# Substitutions in a minibinder against a bacterial STAS domain protein

How can a binder cover greasy side chains while accommodating the charges beside them? This helical face of a bacterial STAS domain-containing protein poses that problem, mixing leucines and valines with small polar residues, acids and bases. A 76-residue minibinder approaches it with two helices.

Target sequence: MSDFNVEIIQTGKVTVVRTQGYLDDIGGKVFREKCLEIIGKGQFYFVFNLEKTPVINSTGLSTLLDIMVQIIDYNEGEVAITGLSKLTQTALQMTGVMTLCEAYPTEDEAVAAIAEAAG

Starting binder: SYNEEIEEQEEEVERAIRFVRRKIKKVEKQIQEVLEDGDSDEDEEELEELQEKHKQLNRLLAFLENHLITLVRMRQ

Nothing here is measured: the structures are predictions, and every verdict on binding is inferred from them. Each mutant is made from the baseline, the best design so far, and compared with it. All substitutions are in the binder.

## Glutamine in place of Glu12

Does this substitution compromise recognition of the target? No, predicted recognition improves, and the mutant becomes the baseline.

On the first helix, Glu12 pairs with the target's Arg32 and hydrogen-bonds to its Thr63, but also lies near its negative Asp66. Glutamine gives up both bonds while still resting against Arg32 and Asp66, and binder Arg15 gains contact with target Tyr74. Relieving the repulsion apparently outweighs the lost bonds.

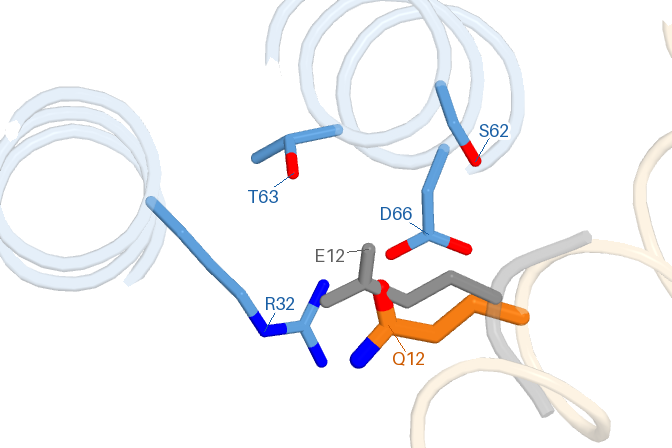
Glutamine in place of Glu12 near target Arg32, Thr63 and Asp66, with the old side chain gray, the new one orange and target residues blue. Each close-up shows one of several predicted models, with close polar atoms joined by dashes; the text goes by what most predictions agree on, which may be fewer bonds.

## Glutamate in place of Gln12, asparagine in place of Arg22, aspartate in place of Leu60

Is this mutant expected to keep, gain or lose binding? It is likely to lose a great deal.

No reliable complex emerges. The substitutions restore the acid at position 12, remove Arg22's salt bridge to target Asp73, and put charge where Leu60, on the second helix, nestles among target Leu65, Val97 and Leu100. Burying aspartate is plausibly costly, but its share cannot be separated.

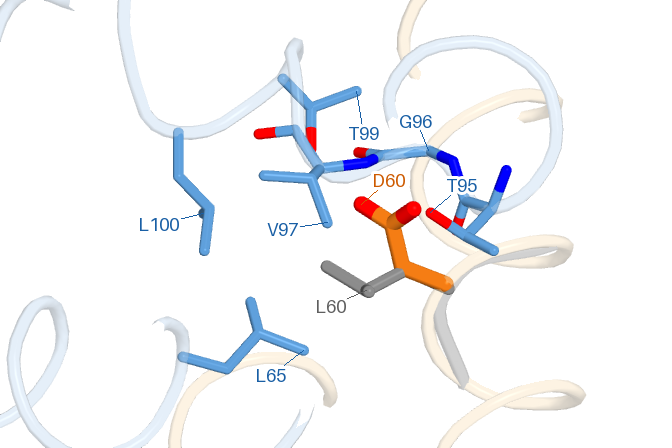
Aspartate in place of Leu60, overlaid on the earlier pose, near target Leu65, Val97 and Leu100.

## Valine in place of Arg22, aspartate in place of Gln56, tyrosine in place of Phe63

Keep or toss, binding-wise? Toss; predicted binding worsens.

Valine loses the salt bridge to target Asp73, while aspartate retains glutamine's contact with target Thr99. Phe63, on the second helix, lies against the target's Ser58, Leu61, Leu65 and Thr95; tyrosine hydrogen-bonds to Ser58's backbone but leaves Leu65. That trade may be unfavorable, though no substitution is isolated.

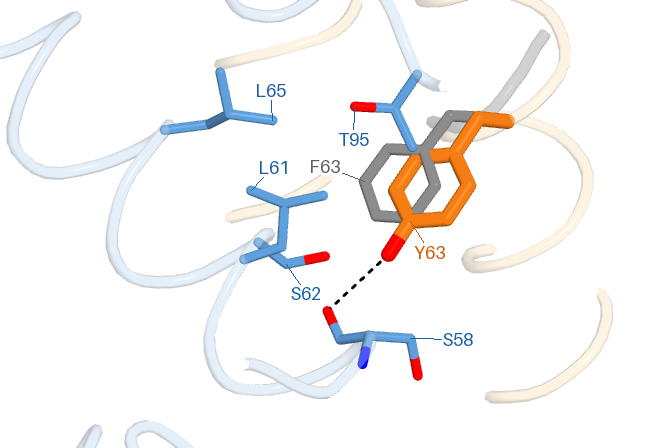
Tyrosine in place of Phe63 near target Ser58, Leu61, Leu65 and Thr95.

## Tyrosine in place of Gln12

Does this make a better binder? No, the prediction is a worse one.

Tyrosine keeps glutamine's contacts with target Arg32 and Asp66 and adds a hydrogen bond to Arg32, while binder His67 loses touch with target Ser62. The contacts offer no clear explanation; perhaps the rigid ring fits less comfortably than a flexible amide.

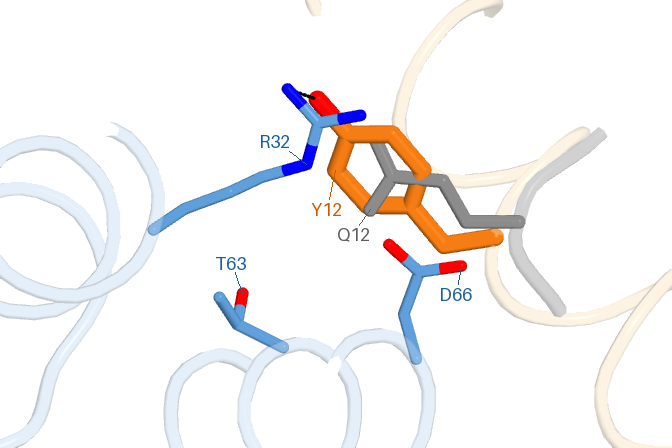
Tyrosine in place of Gln12 near target Arg32, Thr63 and Asp66.

## Lysine in place of Arg15, asparagine in place of Gln56, histidine in place of Leu64

Is this combination harmful or helpful to the complex? It is predicted to be very harmful.

The mutant has no dependable docked position. In the baseline, Arg15 pairs with target Asp66 and leans on Tyr74, Gln56 meets target Thr99, and Leu64 grazes target Leu65. Shorter reach or added polarity could disturb these contacts, but the cause is unresolved.

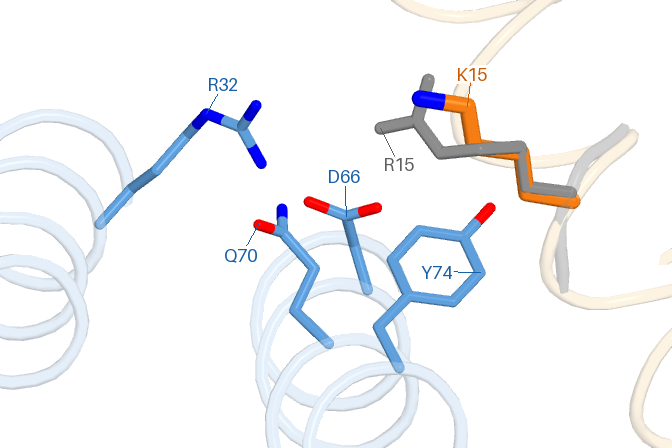
Lysine in place of Arg15 near target Arg32, Asp66 and Tyr74.

## Asparagine in place of Arg59

Could you check whether this version binds better than the baseline? They are predicted to be on par, so the baseline stays.

Either side chain only brushes target Met94 and Thr95, suggesting that this second-helix position contributes little. Binder His67 again loses target Ser62, so that loss alone need not be costly.

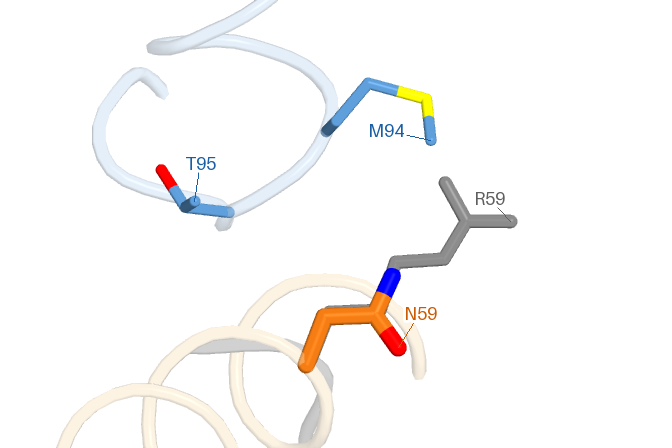
Asparagine in place of Arg59 near target Met94 and Thr95.

## Isoleucine in place of Phe63

Does this substitution compromise recognition? Yes, predicted recognition suffers.

Isoleucine retains target Thr95 but loses Ser58, Leu61 and Leu65. Although hydrophobic, the shorter, branched side chain seems unable to span the surface the ring covers.

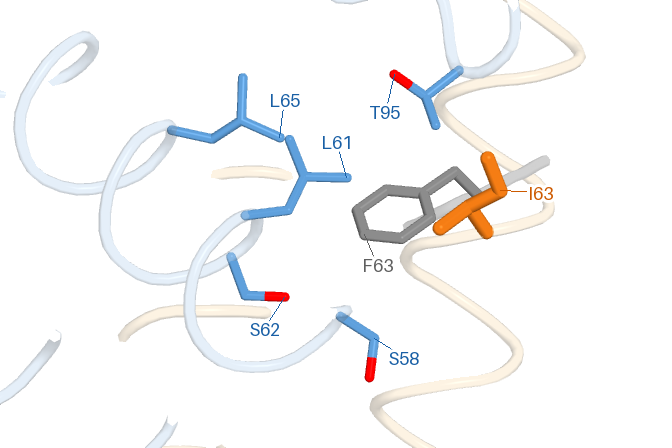
Isoleucine in place of Phe63 near target Ser58, Leu61, Leu65 and Thr95.

## Glutamate in place of Phe19

Should we expect binding to hold, rise or fall? It is likely to fall sharply.

Phe19, on the first helix, covers target Val69, Asp73 and Leu100. Glutamate still meets Val69 and hydrogen-bonds to target Tyr74, but brings negative charge beside Asp73. Both this position and binder Leu60 lose target Leu100. Repulsion and poorer nonpolar coverage probably outweigh a new salt bridge from binder Lys23 to Asp73.

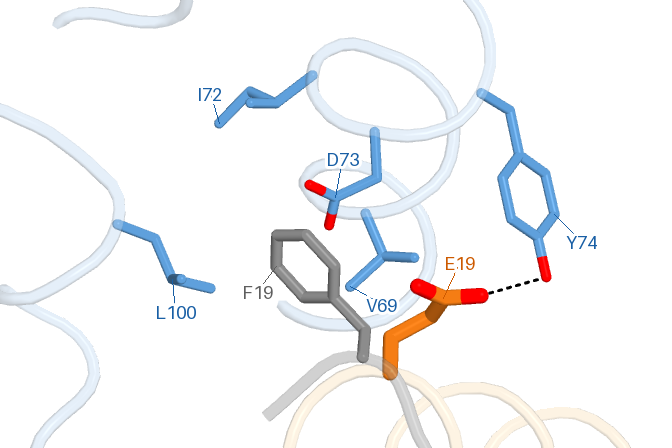
Glutamate in place of Phe19 near target Val69, Asp73, Tyr74 and Leu100.

## Methionine in place of Leu57

For binding, keep or toss? Either; predicted binding is about the same, and leucine stays.

Both residues rest against target Thr99 from the second helix. One medium-sized nonpolar side chain apparently serves as well as the other.

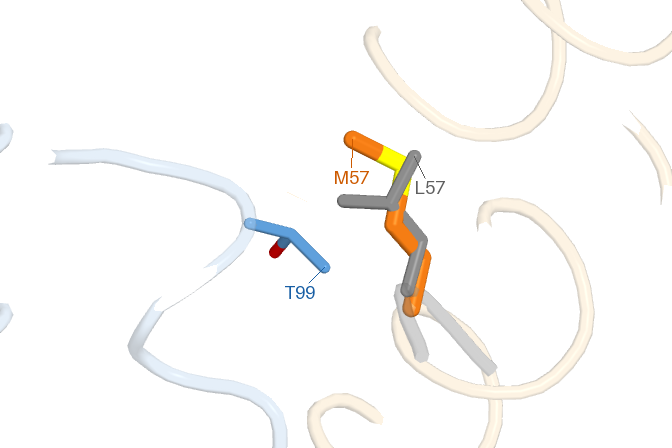
Methionine in place of Leu57 beside target Thr99.

## Asparagine in place of Val13, leucine in place of Phe63, threonine in place of His67

Do these substitutions make a better binder? No, a far worse one is predicted.

The complex cannot be placed with confidence. Val13 only skims target Ser62 in the baseline, but Phe63 covers a broad patch and His67 meets target Ser58, Thr59 and Ser62. Shrinking both neighboring rings may leave the second helix poorly supported, though individual effects are unknown.

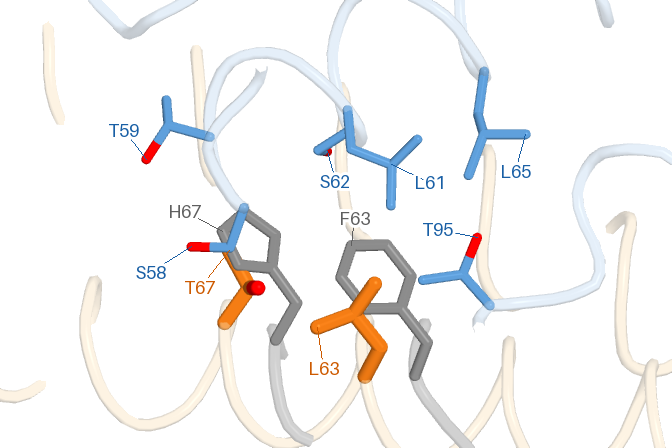
Leucine in place of Phe63 and threonine in place of His67 near target Ser58, Ser62 and Leu65.

## Leucine in place of Glu5, glutamine in place of Leu60, phenylalanine in place of His67

Do these harm or help the complex? They harm it badly, the prediction says.

No trustworthy arrangement is found. Leucine cannot make Glu5's salt bridge to target Lys29, glutamine brings polarity into Leu60's greasy surroundings, and phenylalanine cannot match histidine's hydrogen bonding near the target's serines. Any of these could contribute.

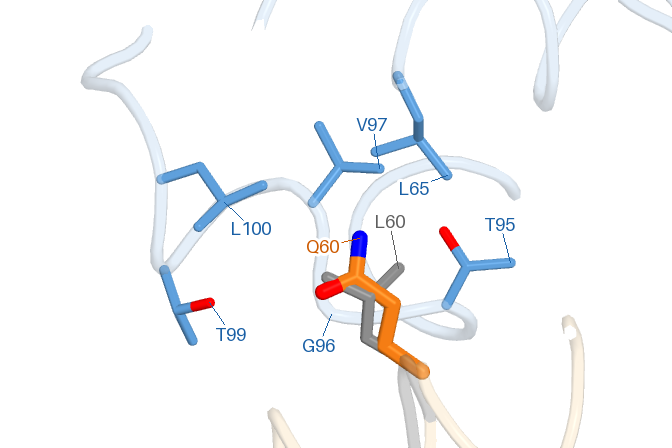
Glutamine in place of Leu60 near target Leu65, Val97 and Leu100.

## Isoleucine in place of Lys23

Would you say this mutant outdoes the baseline? No, predicted binding is comparable, and lysine stays.

Lysine, on the first helix, lies against target Leu100, which isoleucine hardly reaches. Binder Phe19 meanwhile picks up target Ile72. These small changes may offset each other.

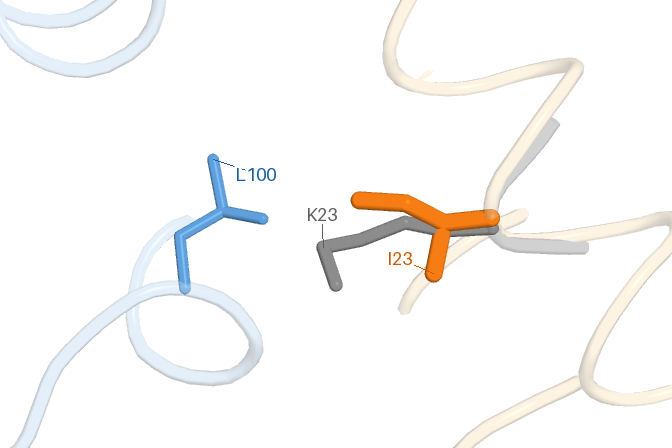
Isoleucine in place of Lys23 beside target Leu100.

## Serine in place of Glu5, tyrosine in place of Lys23, leucine in place of Phe63

Is recognition compromised in this mutant? Yes, severely, according to the prediction.

Serine loses the salt bridge to target Lys29, tyrosine maintains contact with target Leu100, and leucine keeps only target Thr95. Binder Leu60 also slips from target Val97 and Leu100. New hydrogen bonds elsewhere apparently cannot compensate for the thinner packing, though no single substitution can be blamed.

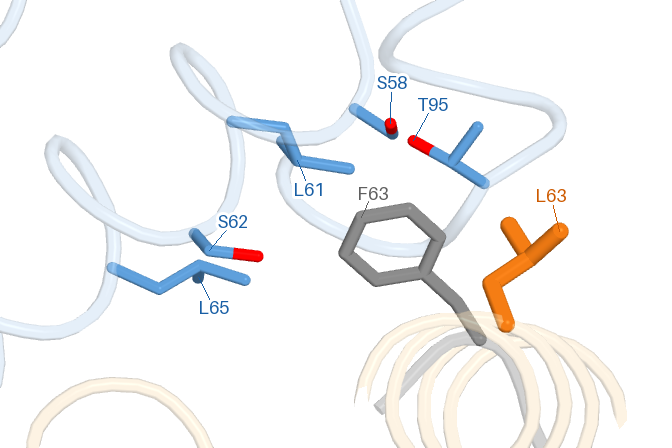
Leucine in place of Phe63 near target Ser58, Leu61, Leu65 and Thr95.

## Phenylalanine in place of Leu60

Will this mutant keep, gain or lose binding? It is expected to lose heavily.

Phenylalanine still touches target Leu65, Thr95, Gly96 and Leu100, but loses Val97 and the backbone-to-backbone hydrogen bond with Thr95. Binder Gln12, Gln56 and Phe63 also shed contacts. The ring seems too bulky here, shifting the whole binder.

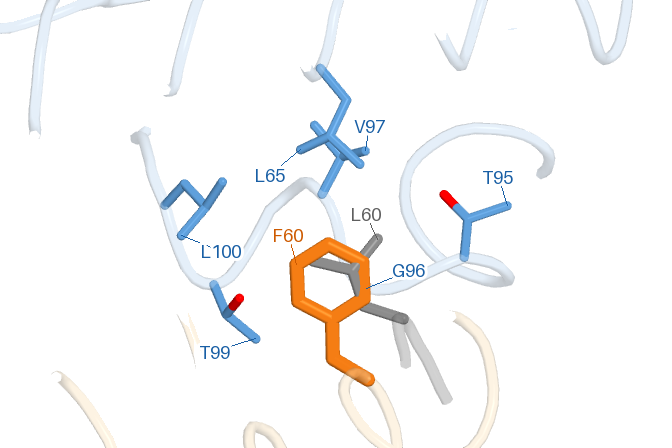
Phenylalanine in place of Leu60 near target Leu65, Thr95, Val97 and Leu100.

## Alanine in place of Glu48

Keep or toss, as far as binding goes? Either; the prediction scarcely changes, and glutamate stays.

Neither side chain at this second-helix position makes lasting contact with the target, which probably explains the indifference.

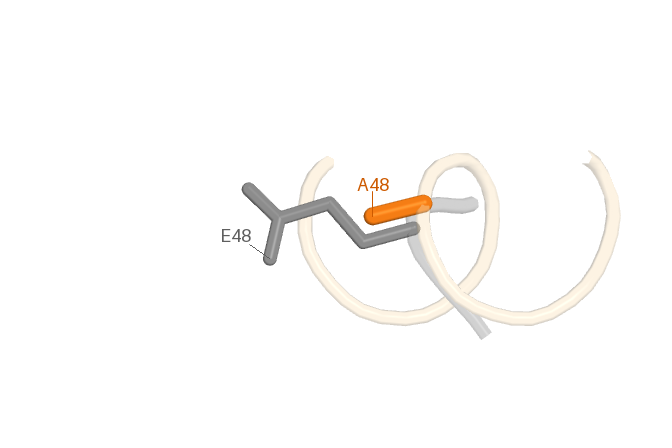
Alanine in place of Glu48, with no target residue close enough to draw.

## Methionine in place of Phe63

Does this improve the binder? No, it is predicted to be much worse.

Methionine touches only target Leu61, abandoning Ser58, Leu65 and Thr95. As with isoleucine, being nonpolar seems insufficient without the ring's broad, flat shape.

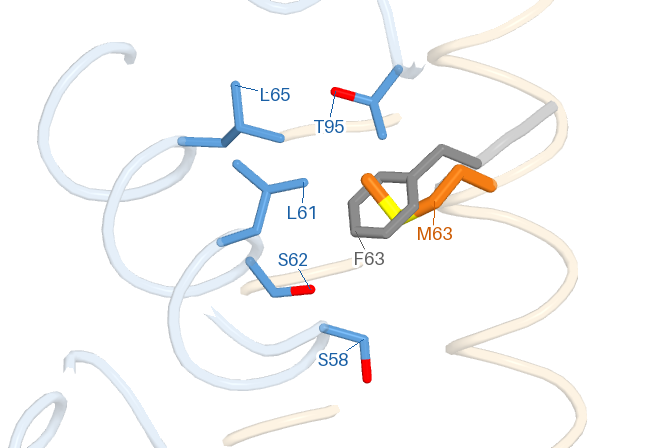
Methionine in place of Phe63 near target Ser58, Leu61, Leu65 and Thr95.

## Aspartate in place of Glu5, valine in place of Ala16, valine in place of Phe19

Are these harmful or helpful to the complex? They are predicted to be very helpful, and the mutant becomes the baseline.

Aspartate preserves the salt bridge to target Lys29. Ala16 scarcely reaches target Val69, whereas Val16 fits against Leu65, Asp66 and Val69. Val19 keeps target Val69 and Asp73 but releases Leu100. Binder Lys23 replaces Arg22 as Asp73's partner, while binder Leu57 and Leu60 lose their packing against target Thr99 and Thr95, respectively. Growing position 16 while shrinking 19 may seat the first helix better, but the credit belongs to the combination.

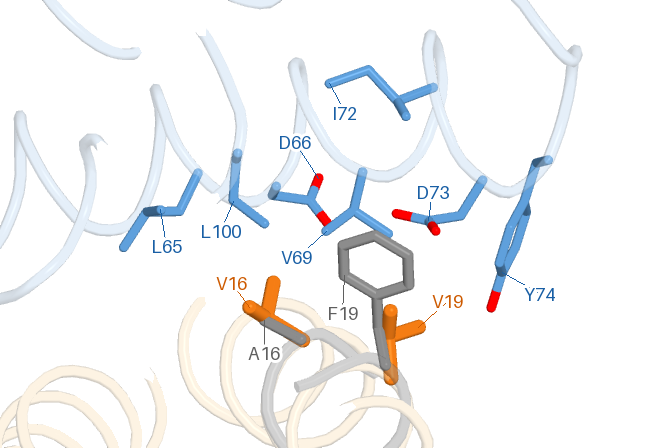
Valines in place of Ala16 and Phe19 near target Leu65, Asp66, Val69 and Asp73.

## What the predictions favor

That mutant is the best overall, carrying Asp5, Gln12, Val16 and Val19. Its interface is confidently modelled, and its predicted binding far exceeds the starting design's.

Final binder: SYNEDIEEQEEQVERVIRVVRRKIKKVEKQIQEVLEDGDSDEDEEELEELQEKHKQLNRLLAFLENHLITLVRMRQ

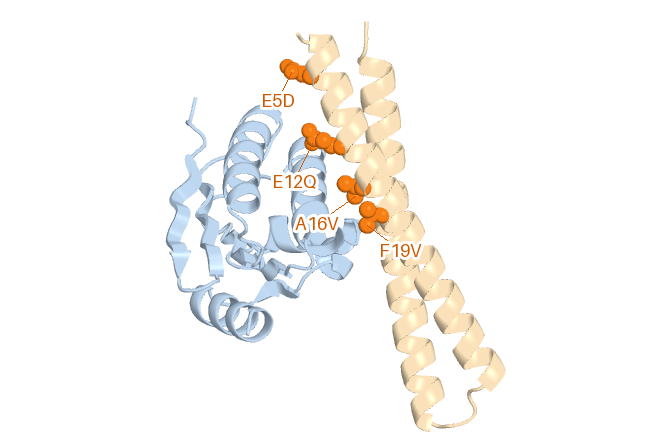
The final complex, with the target pale blue, the binder pale orange and side chains that differ from the start as orange spheres.

On the binder's second helix, the predictions favor leucine at 60, against target Leu65, Val97 and Leu100, and phenylalanine at 63, across target Ser58, Leu61, Leu65 and Thr95. Binder His67 accompanies them, hydrogen-bonding to target Ser62, although it is never changed alone.

On the first helix, they favor a neutral amide at 12, between target Arg32 and Asp66, and compact nonpolar residues at 16 and 19 over target Val69, supported only as a set with Asp5. Complementary charges border this core, with binder Asp5, Arg15 and Lys23 meeting target Lys29, Asp66 and Asp73. Binder positions 23, 48, 57 and 59 tolerate the single substitutions tried.

The predictions disfavor acids at 12 or 19 beside the target's aspartates, tyrosine at 12, a bulky ring at 60 and loss of the ring at 63. Polar residues at 60 also look risky, though they appear only in combinations.